The starting design is a 120-residue nanobody that rests all three CDR loops on an acidic face of its target, an SMI1/KNR4 family (SUKH-1) protein from Eubacteriales. Every structure and binding change here is a computer prediction, not an observation.

Target: MWAKFDFNDPYEGEIIESINNIPIPVEYIDFMKKHNGGEGDTGKSWLLLYPFEELVEINEDYQEYLKDGFIIGSNGGGELFGINGDGKYFIVPDIVEEEYLTVIGNSIENLPEDINRYWSNQ

Starting nanobody: EVQLAESGGGLVEPGGSLRLSCAASGRLFSIYIAGWGRQAPGKQRELVATIVGGRFTDYVDSVKGRFTISRDNAKNTVYLQMNSLKPEDTAVYYCNARRRLPNGERRDSWGQGTQVTVSS

Predicted starting complex, target first:
């Protein structure tokens, strides 16, 4: 639920279609064209979505730790959020170990609810 | 690497206000957690306010309700509005930026500091 999310202005720059050879879902690109990231409270977690133009540089640090995904945001409290090669959304600790990666959903529109469901099941 | 430069310190009477500014340079400042610490004479530096992104703030109890951290990522600038200042707020105030690397190491940057003195 994006109801109280503080969105950035729309992304208007050049569109890239992959990060670290992982395809960026078209629905994510369309979302960022309307809202270039932002931040808000999902109900159970803070969510900071990084601006589209920063993703390549941010993910240079993660290339050796994430073989099938890239990072799109964080909660500022120990977890990162990302998209894998199947276009699924995941959560992982910010000390990145792939064995602790958990797929939580399949669309950006549902991401706040998927994050809340993850924490409800812990 | 992020570099930080503080300004806005000075001498103020008890009950007064000051606004500190921190100019950041370097790439990806927006993903760093920003903050303000202070070091009083003879004491260890303590972090007193932090901000995640542009809106998620946290404060130590001794400054809650009196200090407000804010951030303008378009200008790479962090602010500390200090109201109702007390003599015990006298310290050198430091801007801070921190980030965890994927291997678990913490990257932690501090500015050079700006003196705040609260005295009658």

Numbering runs sequentially along each chain. CDR1 lies against the target's Y50 and helical residues E54, E57 and I58. CDR2 covers target D6, E39, W46 and G76, while CDR3 spans target D61, Y62, Y65 and the D94–V96 loop. Each trial edits the best design so far, the baseline.

Q: Binder S30 hydrogen-bonds to target E54, I31 touches target Y50 and I58, and the G54 and R55 backbones bond to target E39, with R55 also pairing with target D6. Does S30T/I31V/G54R/R55H cost any binding?

A: No, predicted binding holds, and the baseline stays. T30 and V31 keep the old contacts. R54 adds salt bridges to target D6 and E39, while H55 makes a hydrogen bond to D6 in place of a bridge, so gains and losses may cancel.

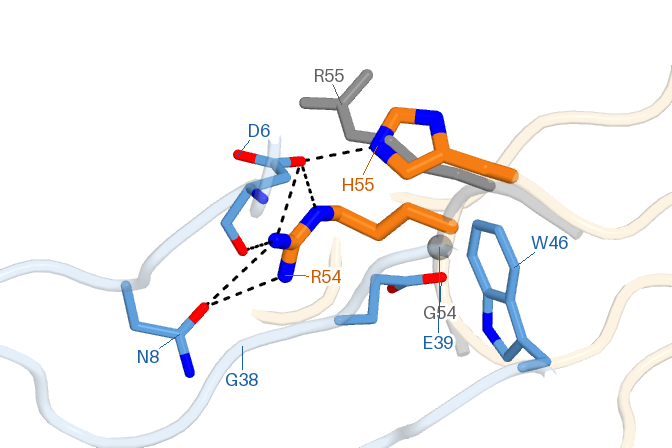
R55H and G54R near target D6, N8, E39 and W46, with old side chains gray, new ones orange and target residues blue. Only one of the repeated predictions is pictured each time, with dashes for its possible hydrogen bonds; only those that persist from model to model count as bonds in the text.

Q: Binder R55 lies against target E39 and W46 while bridging to D6. Does R55N undermine what the baseline does well?

A: No, it keeps pace in the model, though it isn't adopted. N55 hydrogen-bonds to D6 and still meets E39 and W46, suggesting that charge is optional here.

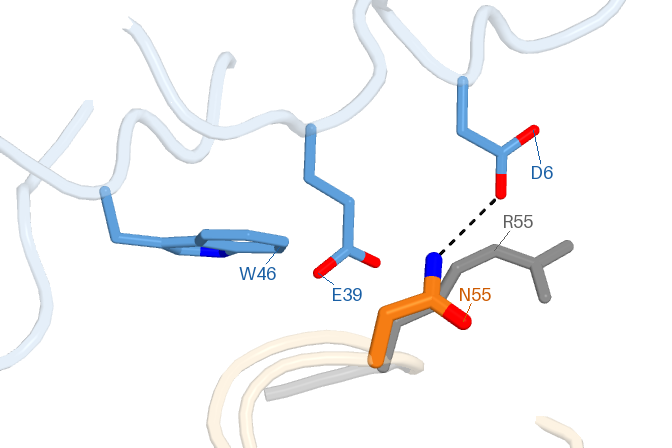
R55N beside target D6, E39 and W46.

Q: Binder R55 and F56 share target W46, L101 grazes target D61 and D94, and N103 leans on target Y65. What does R55Y/F56W/L101P/N103T do to the strength of the complex?

A: It is predicted to weaken it greatly, with no reliable pose to inspect. Bigger rings may crowd W46, or proline may distort CDR3.

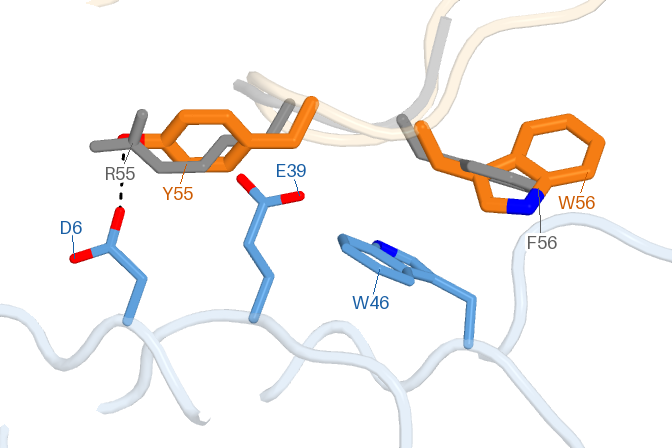
R55Y and F56W near target D6, E39 and W46.

Q: Binder I33 brushes target G76, and R99 forms a salt bridge with target D61. Would I33T/R99P tighten or loosen the grip?

A: Loosen it, the model says. T33 still only brushes G76, and P99 finds no steady partner. Binder R106 gains a bridge to target D94, but hydrogen bonds to target E54 and E39 disappear. Losing the D61 bridge and constraining the backbone may shift the whole fit.

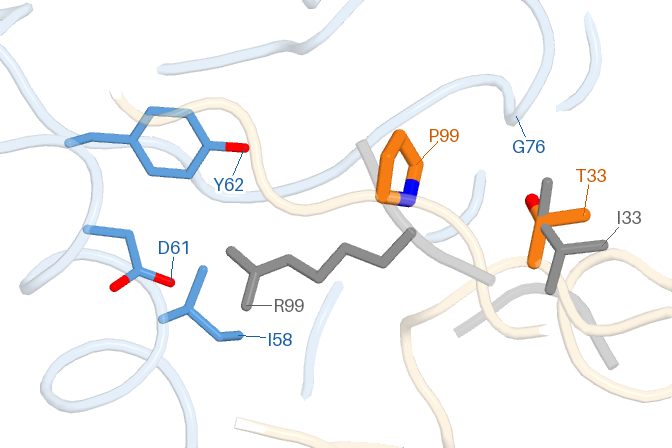
R99P and I33T with target I58, D61, Y62 and G76.

Q: Binder R27, R99 and R100 pair with target E57, D61 and D94 respectively, and L28 touches target E57 and I58. Weaker or stronger: the binder with R27A/L28K/R99N/R100M?

A: Far weaker, by prediction, and its placement is uncertain. Removing three arginines that face acids is a plausible cause, though no single edit can be blamed.

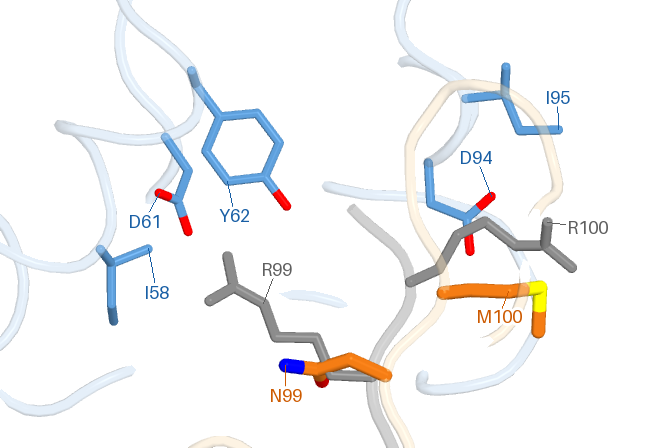
R100M and R99N overlaid on the baseline's pose, near target D61, Y62, D94 and I95.

Q: The hydroxyl of binder S30 bonds to target E54. Does S30E cost us anything?

A: Yes, a great deal of predicted binding. No dependable pose emerges, but glutamate would probably be repelled by E54.

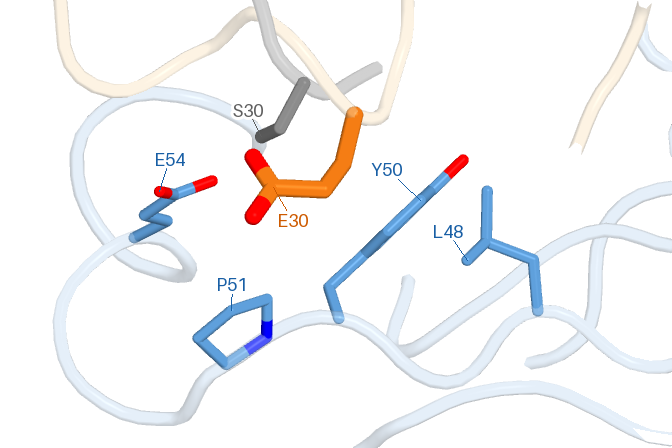
S30E beside target Y50, P51 and E54.

Q: Binder I31 meets target Y50 and I58, G53 skims target E39 and L48, F56 rests on target W46, and R100 pairs with target D94. Does I31A/G53S/F56R/R100F undermine that fit?

A: Yes, severely, in a prediction that leaves the pose unresolved. Reduced hydrophobic packing and the loss of a partner for D94 could both contribute.

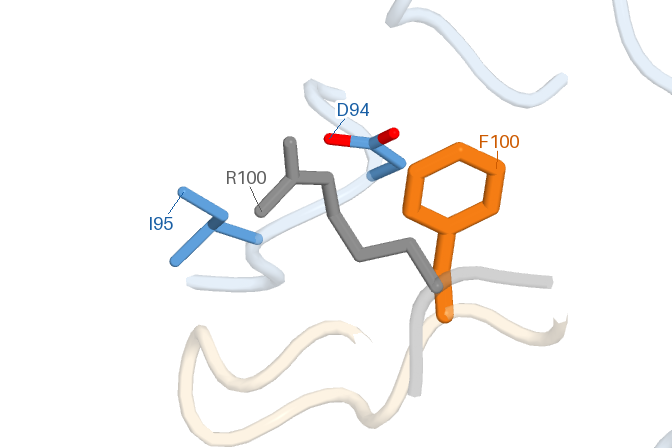
R100F beside target D94 and I95.

Q: Binder I33 sits at the edge of target G76, while R100 contacts target D94 and I95. What does I33H/R100W do to the complex?

A: It weakens it sharply in the model, which cannot place the binder with confidence. Tryptophan cannot replace a salt bridge, although H33 may also fit poorly.

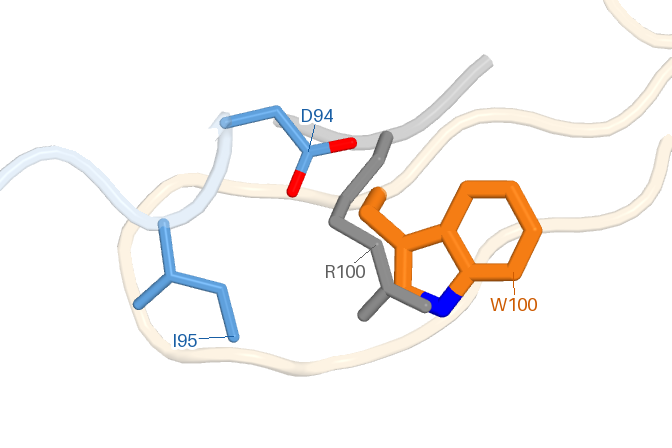
R100W beside target D94 and I95.

Q: Binder S30 bonds to target E54, and G53 lightly touches target E39 and L48. Would S30V/G53A tighten or loosen the grip?

A: It is expected to loosen it. V30 settles on target Y50 without the E54 bond, and A53 makes little contact. Binder L28 leaves the target helix, and G54 loses its bond to E39. The missing hydroxyl and a less flexible CDR2 are both suspects.

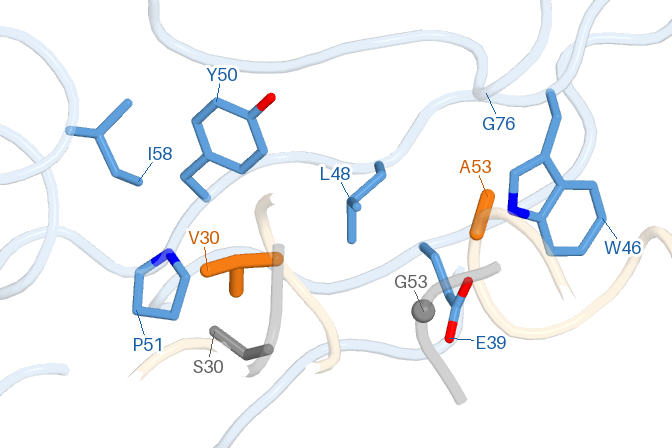
S30V and G53A with target E39, W46, L48 and Y50.

Q: Binder R27 lies along target E57 and forms a salt bridge with it. Weaker or stronger with R27N?

A: Much weaker, as computed, with no trustworthy pose. This version of CDR1 may depend on a long, positive side chain reaching the acidic helix.

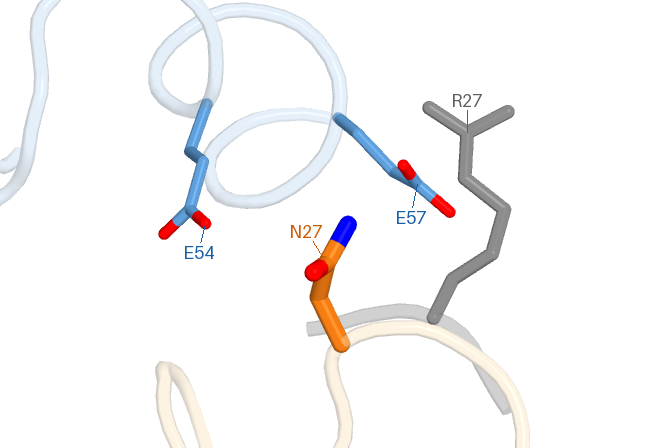
R27N overlaid on the baseline's pose, near target E54 and E57.

Q: Binder I31 nestles against target Y50 and I58. Does I31N cost any binding?

A: No, it gains predicted binding and becomes the baseline. N31 keeps both neighbors while the loop's contacts rearrange: binder F29 now meets target E54 and E57, S30 meets Y50, and binder R27 and L28 leave E57. The polar side chain may let CDR1 settle well enough to do without R27's salt bridge.

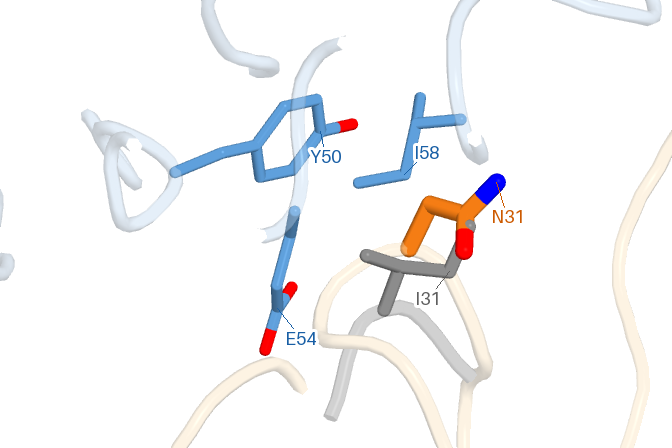
I31N among target Y50, E54 and I58.

Q: Binder F29 touches target E54 and E57, V52 meets target G76, and G54 bonds to target E39. Binder P102 tucks among target D61, Y62, Y65 and V96. Does F29Y/V52A/G54D/P102K undermine the baseline?

A: Yes, predicted binding drops steeply and the pose becomes unclear. Lysine may not fit the proline's niche, and aspartate brings negative charge toward E39.

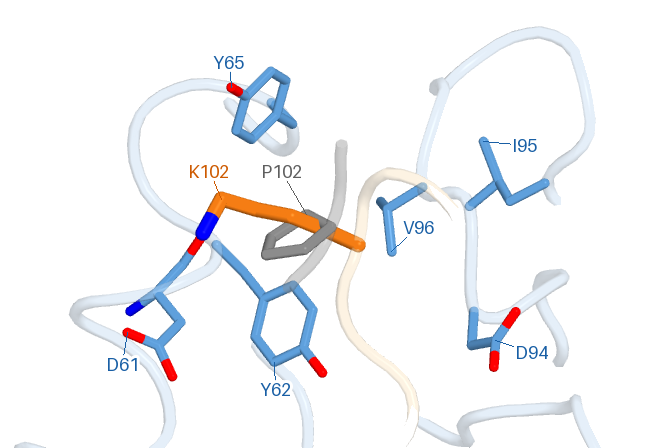
P102K among target D61, Y62, Y65 and V96.

Q: Binder F29 faces target E54 and E57, and F56 sits on target W46. What does F29R/F56M do to the strength of the complex?

A: It strengthens it in the model, and both edits join the baseline. R29 forms a salt bridge with E57, and binder R27 now touches E54. M56 keeps W46 and reaches target G76, which binder V52 largely releases. Charge pairing and methionine's flexibility could each help.

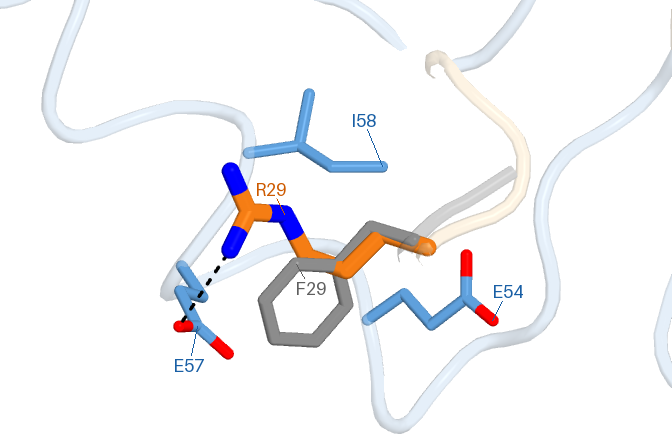
F29R beside target E54, E57 and I58.

Q: Binder R55 bridges to target D6, and L101 now rests on target D61. Would R55K/L101R tighten or loosen the grip?

A: Neither, the model suggests, so the baseline stands. K55 preserves the D6 bridge and R101 adds one to D61, while binder R27 slips off target E54. D61 already pairs with binder R99, so a second partner may add little.

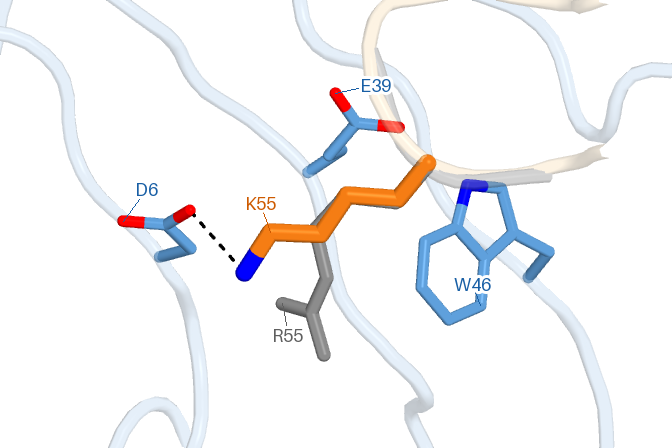
R55K beside target D6, E39 and W46.

Q: Binder G54 hydrogen-bonds to target E39. Weaker or stronger with G54N?

A: Neither, by prediction, and the baseline is unchanged. N54 makes the same bond, probably because it comes from the backbone.

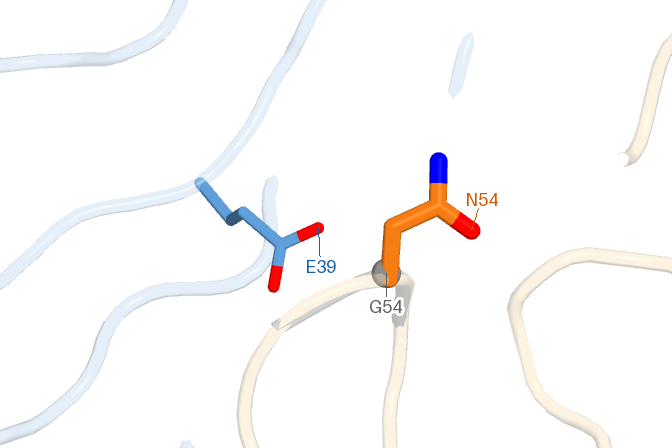
G54N beside target E39.

Q: Binder S30 contacts target Y50 and E54, V52 only grazes target G76, G54 bonds to target E39, and R55 pairs with target D6. Does S30R/V52I/G54N/R55K cost us anything?

A: No, computed binding improves, and all four edits are kept. R30 forms a salt bridge with E54 and lies across target Y50 and P51, I52 restores packing against G76, and binder R29 spreads onto target E54 and I58. G54N and R55K changed little in earlier trials, so R30's charge and I52's extra bulk are the likelier contributors, though neither is tested alone.

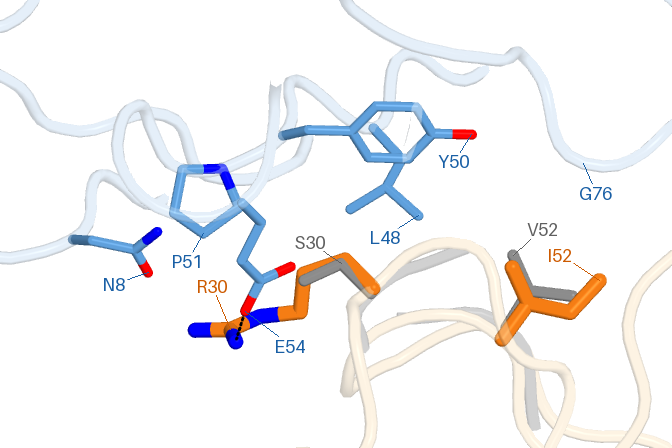
S30R and V52I with target Y50, P51, E54 and G76.

That makes F29R/S30R/I31N/V52I/G54N/R55K/F56M the best design overall, with a confidently modelled interface and far better predicted binding than the start.

Final nanobody: EVQLAESGGGLVEPGGSLRLSCAASGRLRRNYIAGWGRQAPGKQRELVATIIGNKMTDYVDSVKGRFTISRDNAKNTVYLQMNSLKPEDTAVYYCNARRRLPNGERRDSWGQGTQVTVSS

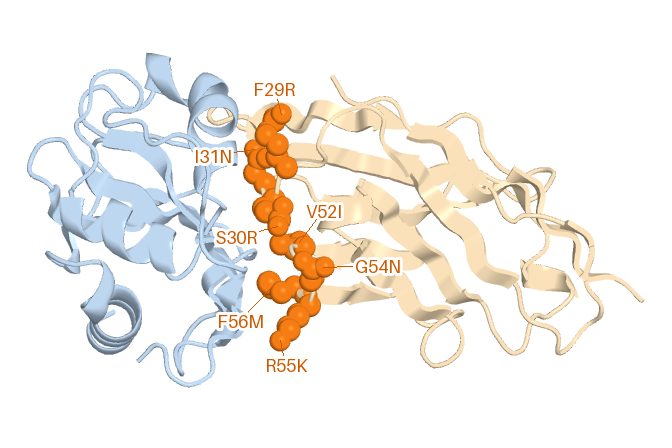
The final complex, with the target pale blue, the binder pale orange and changed side chains as orange spheres.

Against this target, the predictions favor positive charge in CDR1, with arginines at binder positions 29 and 30 facing the target's E54 and E57, and asparagine at binder position 31. In CDR2 they favor backbone bonds from positions 54 and 55 to target E39, a positive or hydrogen-bonding side chain at 55 for target D6, and hydrophobic residues at 52 and 56 over target G76 and W46. Every improved design keeps binder R99 and R100 paired with target D61 and D94, and binder P102 beside the target's tyrosines, although these positions were only edited in combinations.

The predictions argue against an acid at binder position 30, and against removing R27 while it is the salt-bridge partner of target E57. More tentatively, they disfavor aromatics at binder position 100 and new prolines in CDR3. Extra salt bridges to acids that already have a partner bring no clear predicted gain.